Scientist: The target is a virion structural protein, or possibly one domain of it: MSNRAQCQYLRIFDSSTTYVRWQTYYVNQTITLDGASWSYMPFSASGITESGASGGKSVSLTVPATNSVVEAFNLALSYGRFCELKIYEFDSRLDNTAPQAGQTLIASYTAEVIDVSGTFTRLDVELGSSLSPVGAQVPPRKFTTYQIGSPLRI

The starting minibinder is: SEYERLAERVVEELVELIVNSKKAARQFNLLIHQQLGDKEFAERFREIRFGNGGKIDREKLAKLLREEIKKYGVELIDLLLEIIKANQ

Here is the predicted structure of the unmutated complex.
Amino acid sequence: MSNRAQCQYLRIFDSSTTYVRWQTYYVNQTITLDGASWSYMPFSASGITESGASGGKSVSLTVPATNSVVEAFNLALSYGRFCELKIYEFDSRLDNTAPQAGQTLIASYTAEVIDVSGTFTRLDVELGSSLSPVGAQVPPRKFTTYQIGSPLRI
Amino acid sequence: SEYERLAERVVEELVELIVNSKKAARQFNLLIHQQLGDKEFAERFREIRFGNGGKIDREKLAKLLREEIKKYGVELIDLLLEIIKANQ
């Protein structure tokens, strides 16, 4: 087990729009994952646990404080937007595709932006505690993914 | 009916939870955006959360919940119960 690498994917989104998509590994490349384009952004995240990724612990991000990054997070804070962070692991010795076809999702975290602070060079972002989407394995999850179609309206 | 009593108890309990817990408010916001994808519901909740200097009006929140439960039915109640259970 040598040359294990990780790529982290971050997006900022709400119910209608994804505003940014960033990845941390493929320097200065735009890559395609799940039919969408992901730009390089050298952010770092802390506070994630791989097991039991639930409960009351927040995740922190450190991001270069460019004008567009500051605007994106300030708007996210003002409108209660979410960050989704996914971490993939792979063996960097294998074929150097971007992303590597055999990569494995090892962590996923979605939370609202709850604080933004920092300096003129570094933006520090706090993501709130969030659980997996409510109802991932509990009846009646079929309401949103089932064959019935639109919700009943009265 | 038993359904109407359940719905009112869920509304009352969720209002108090959201007013007293930012975590619960964020979980509820996530439900609206990710599970329901309902832009109008999300905008109404954002105004309730932030539109009065961060002070949540209990009556406005209860009204919103009752209207949306009427619209979505029992499936929304089940999702709201999961939020309540997650914060006990």

Colleague: The structures are predicted, and every binding outcome is computed from them rather than measured.

Scientist: In the first round, are isoleucine in place of the binder's Leu30 and glycine in place of its Arg49 tolerated without loss of affinity?

Colleague: No, predicted affinity drops. Neither version settles into a reliable pose, so contacts cannot explain why. Glycine tends to destabilize helices, but the two replacements cannot be separated here. The starting sequence remains the best design so far.

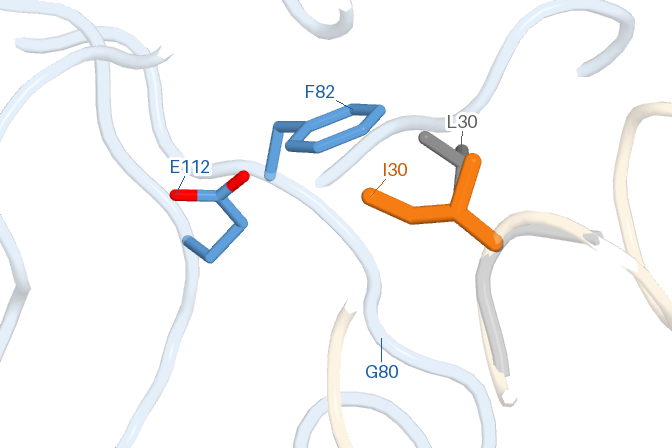
Isoleucine in place of Leu30 near the target's Gly80, Phe82 and Glu112, with the old side chain gray, the new one orange and target residues blue. Here and below, any dashes link polar atoms that lie close in one sampled model; only those that persist from model to model count as bonds in the text.

Scientist: Could leucine in place of Gln34 give the binder a tighter hold on the target?

Colleague: No, the predicted hold stays similar. The second helix trades a polar side chain for a greasy one, but the binder's placement remains uncertain. Gln34 stays.

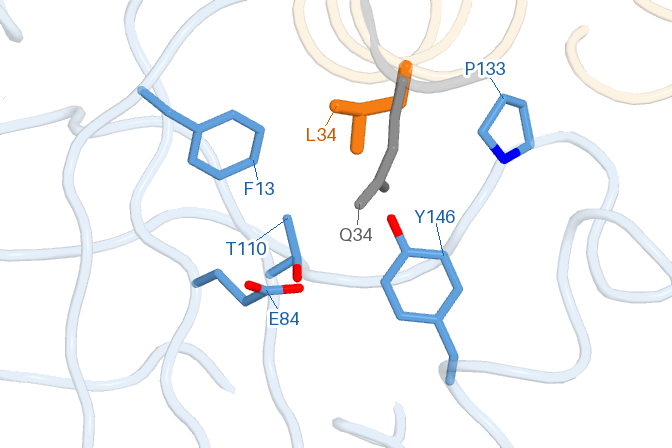
Leucine in place of Gln34, with the target's Phe13, Glu84 and Thr110.

Scientist: Does glutamate in place of Lys63 weaken or strengthen the association?

Colleague: It strengthens it in the prediction, and a well-defined pose emerges. Glu63, in the fourth helix, makes no lasting contact with the target, so the charge reversal may act indirectly, perhaps through the binder's own fold. This becomes the best design so far.

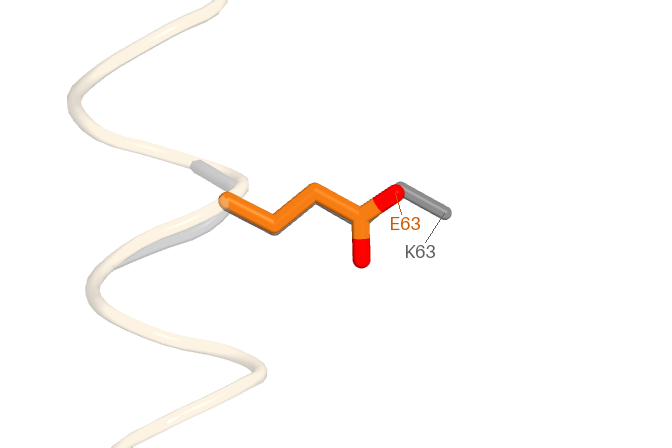
Glutamate in place of Lys63, with no target residue close enough to draw.

Scientist: Is lysine in place of Glu47 tolerated?

Colleague: No, predicted affinity falls sharply. Glu47, in the third helix, has no stable target contact, yet with lysine the pose becomes unreliable. The contacts offer no explanation, and we keep the glutamate.

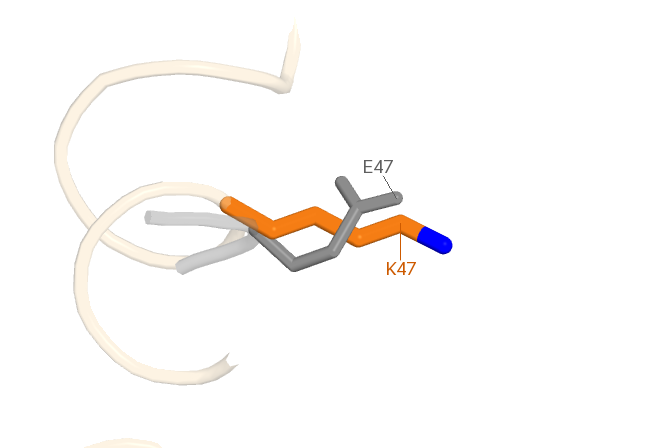
Lysine in place of Glu47, with no target residue close enough to draw.

Scientist: Could proline in place of Ala25, together with tyrosine in place of His33, tighten the hold?

Colleague: Yes, the modelled hold is tighter. Both sit in the second helix, where position 25 makes no steady target contact either way. His33 rests against the target's Ser15 and Phe82, whereas Tyr33 lies against Phe13 and Phe82, and its larger ring plausibly suits that aromatic pair.

The binder also shifts. Its Arg46 meets the target's Tyr79, while its Leu36, Tyr72 and Glu75 leave the target's Phe143. Neither replacement can take sole credit, and both carry forward.

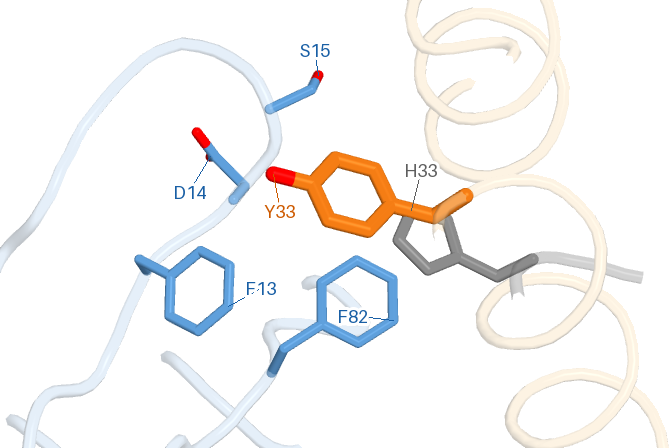
Tyrosine in place of His33, with the target's Phe13, Asp14, Ser15 and Phe82.

Scientist: What do leucine in place of Tyr33 and valine in place of Leu76 do to the association?

Colleague: They weaken it greatly in the prediction. The ring that lay against the target's Phe13 and Phe82 is gone, and no dependable pose remains. Leucine may be a poor substitute there. However, Leu76 has no stable target contact, and valine could unsettle the fifth helix, so either might be responsible. Neither is kept.

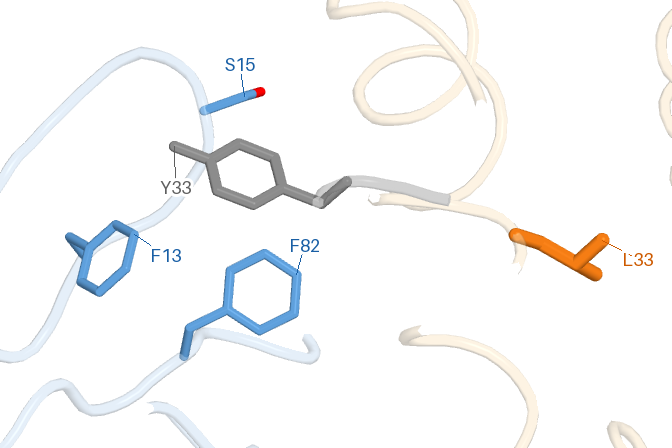
Leucine in place of Tyr33, with the target's Phe13, Ser15 and Phe82.

Scientist: Does affinity survive methionine in place of Leu30, serine in place of Glu43 and threonine in place of Ile83?

Colleague: No, much of the predicted affinity is lost, along with any clear pose. Beforehand, Leu30 sits against the target's Phe82, Thr110 and Ala111. Glu43 hydrogen-bonds to the target's Ser15, though close to the like charge of Asp14, and Ile83 just grazes its Leu131. Flexible methionine may fit the strand surface less well, but the three effects are entangled. All are dropped.

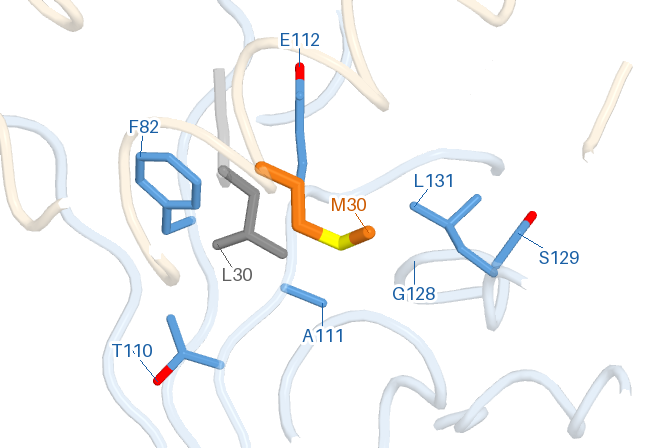
Methionine in place of Leu30, with target residues including Phe82, Thr110 and Ala111.

Scientist: Could glutamate in place of Lys23, leucine in place of Ala42 and isoleucine in place of Leu80 give a tighter hold?

Colleague: Yes, a tighter hold is predicted. Ala42, in the third helix, has no steady contact, but leucine reaches the target's Ser15 and Phe82, adding nonpolar surface beside that ring. Position 23 gives up packing against the target's Ile114 for a light touch on Ser129, and position 80 still has no regular partner on the target.

As the pose moves, the binder's Leu31 leaves the target's Leu131 and its Arg46 leaves Tyr79. Leu42 is a plausible contributor, though it isn't isolated. All three join the best design so far.

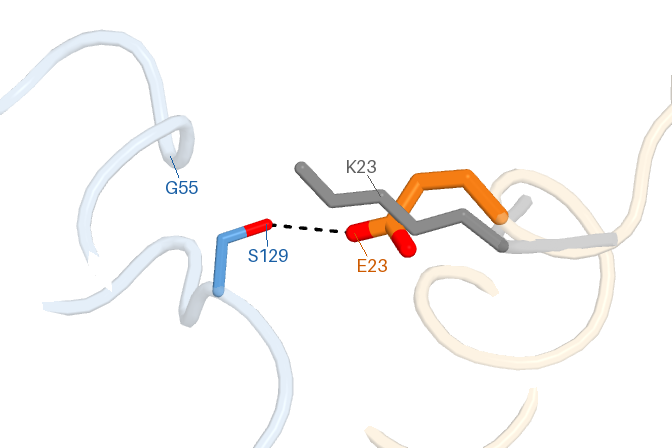
Glutamate in place of Lys23, with the target's Gly55 and Ser129.

Scientist: Does tyrosine in place of Phe50 weaken or strengthen the association?

Colleague: It weakens it substantially in the model. Both rings lie against the target's Tyr79 and Gly80, but with tyrosine the binder shifts and its Leu42 loses the target's Phe82. The added hydroxyl may be hard to accommodate without moving the third helix. Phe50 stays.

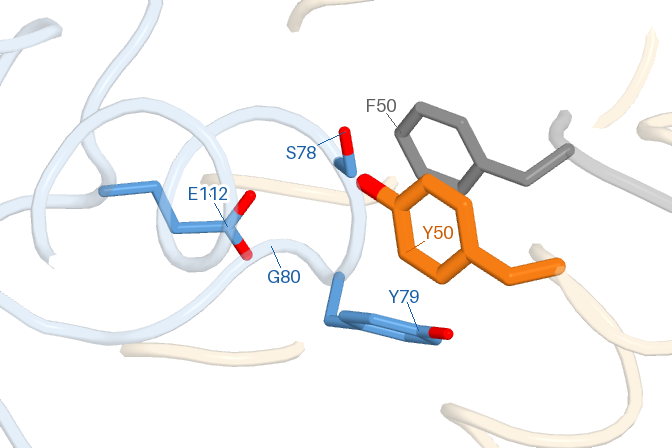
Tyrosine in place of Phe50, with the target's Ser78, Tyr79, Gly80 and Glu112.

Scientist: Are isoleucine in place of Leu42 and isoleucine in place of Leu79 in the binder tolerated?

Colleague: No, computed affinity declines. Ile42 keeps the target's Ser15 but misses Phe82, and in the shifted pose the binder's Arg46 loses its salt bridge to the target's Asp14. Branching nearer the backbone may deny isoleucine the reach of leucine. Position 79 has no steady target contact either way, though it could act through the fold. Both leucines stay.

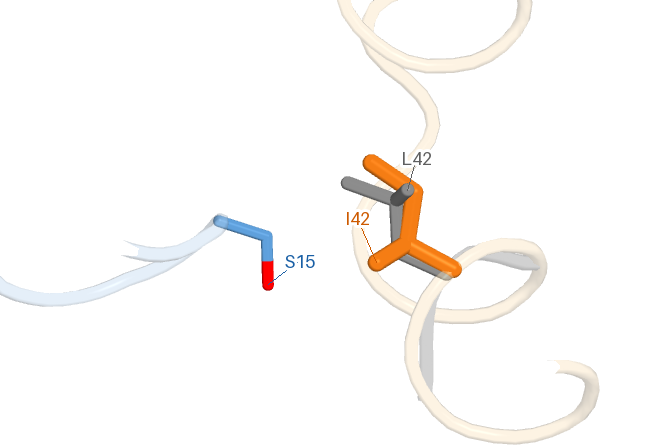
Isoleucine in place of Leu42, with the target's Ser15.

Scientist: Could serine in place of Gln35, lysine in place of Arg46 and leucine in place of Phe50 firm up the hold?

Colleague: No, the predicted hold is far looser. Arg46 forms a salt bridge with the target's Asp14, whereas lysine only brushes Asp14 and Tyr79. Leu50 retains the target's Tyr79 but loses Gly80, and the binder's Leu42 again slips off Phe82. Position 35 makes no lasting contact before or after. Arginine's broad charged tip and phenylalanine's flat ring may both matter, but their shares are unknown. None of this carries forward.

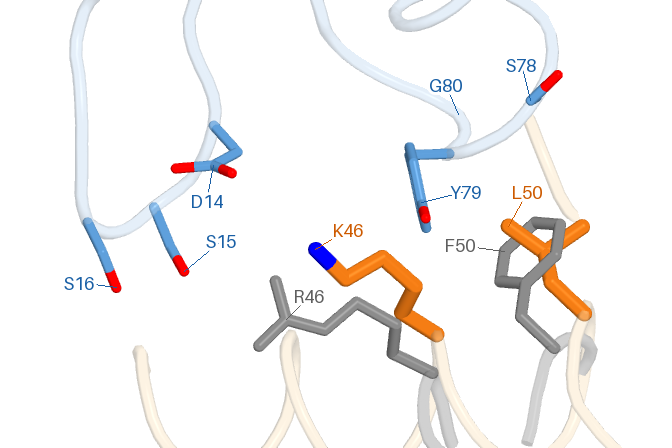
Leucine in place of Phe50 and lysine in place of Arg46, with target residues including Asp14, Tyr79 and Gly80.

Scientist: Which way does tyrosine in place of Asn29 move the association?

Colleague: It is predicted to be much weaker. From the second helix, Asn29 hydrogen-bonds to the target's Gly80 backbone and to Glu112, while resting on Phe82. With tyrosine, no convincing pose is found. A bulky ring probably cannot fit where the small amide makes both bonds, so Asn29 stays.

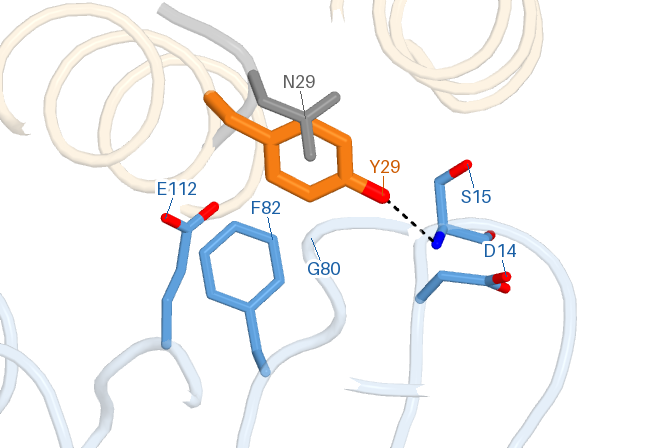
Tyrosine in place of Asn29, with target residues including Gly80, Phe82 and Glu112.

Scientist: Is leucine in place of Glu75 tolerated?

Colleague: Yes, with predicted affinity essentially unchanged. Neither side chain at this fifth-helix position engages the target consistently. The pose shifts and the binder's Leu81 meets the target's Leu152, without evident benefit. The best design so far keeps Glu75.

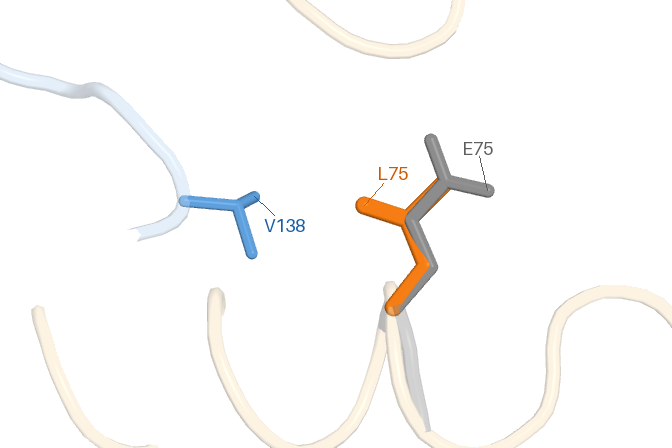
Leucine in place of Glu75, with the target's Val138.

Scientist: Could alanine in place of Leu42 and serine in place of Ala86 improve the hold?

Colleague: No, the modelled hold loosens. Alanine loses the target's Phe82 and scarcely reaches Ser15, while position 86 has no steady contact in either form. The binder's Leu31 and Asn87 pick up the target's Leu131 as the pose moves, apparently without compensating. This again suggests that position 42 needs leucine's reach, although it has never changed alone. Neither replacement is kept.

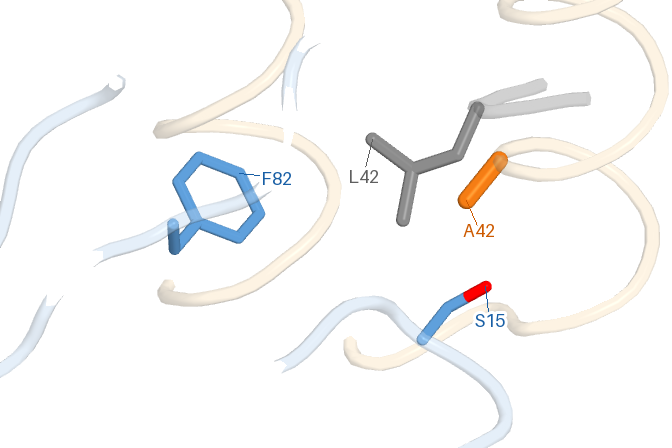
Alanine in place of Leu42, with the target's Ser15 and Phe82.

Scientist: Does isoleucine in place of Leu30, by itself, weaken or strengthen the association?

Colleague: It strengthens it in the prediction, and is kept. Leu30 contacts the target's Phe82, Thr110 and Ser130. Ile30 keeps Phe82 and Ser130, and trades Thr110 for Ala111, Glu112 and Ser129. With the shift, the binder's Tyr33 takes over Thr110, and its Glu23 and Arg26 settle against Ser129.

Isoleucine's shape seems to seat the second helix better across these strands and the adjoining loop. In the first round it came with Gly49, in a binder lacking a defined pose, so that result says little about isoleucine alone.

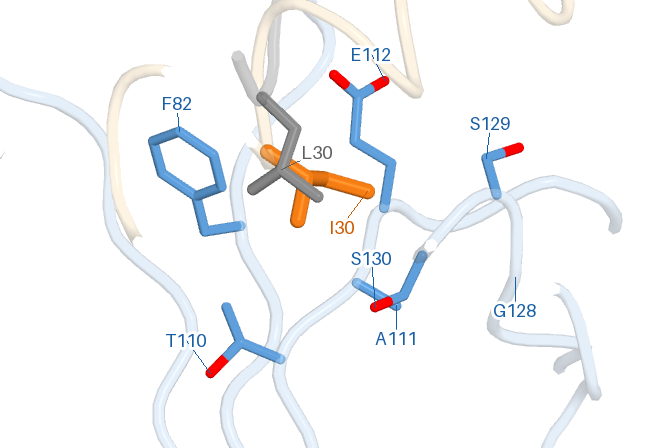
Isoleucine in place of Leu30, with target residues including Phe82, Ala111, Glu112 and Ser129.

Scientist: Which design comes out best overall?

Colleague: That one, with a confidently modelled interface and far better predicted binding than the start. It carries Glu23, Pro25, Ile30, Tyr33, Leu42, Glu63 and Ile80: SEYERLAERVVEELVELIVNSKEAPRQFNILIYQQLGDKEFLERFREIRFGNGGKIDREKLAELLREEIKKYGVELIDLILEIIKANQ

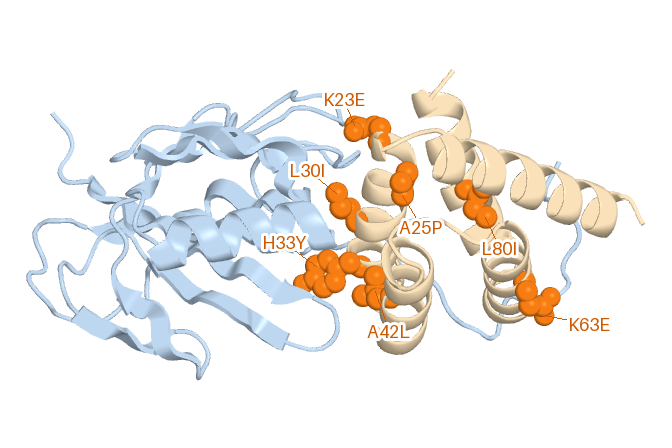
The final complex, with the target pale blue, the binder pale orange and side chains that differ from the start as orange spheres.

Scientist: So what does this target want from a binder?

Colleague: The predictions favor the second and third helices gathering around the target's Phe82. That means isoleucine at binder position 30, leucine at 42 and tyrosine at 33, which also lies against the target's Phe13 and hydrogen-bonds to Arg11. They favor a small amide at 29 to bond with the target's Gly80 backbone and Glu112, and phenylalanine at 50 against its Tyr79 and Gly80.

Around that core, the final model pairs the binder's Arg46 with the target's Asp14, and Arg26 and Arg49 with its Glu112. The binder's Glu23 hydrogen-bonds to Ser129, while Gln27 and Ala86 rest on the target's Leu131.

The predictions most clearly disfavor tyrosine at 29 or 50 and lysine at 47. From combined replacements, they also caution against methionine at 30, leucine at 33 or 50, alanine or isoleucine at 42, and lysine at 46. Finally, they favor glutamate at 47 and 63, so even positions without steady target contact deserve care.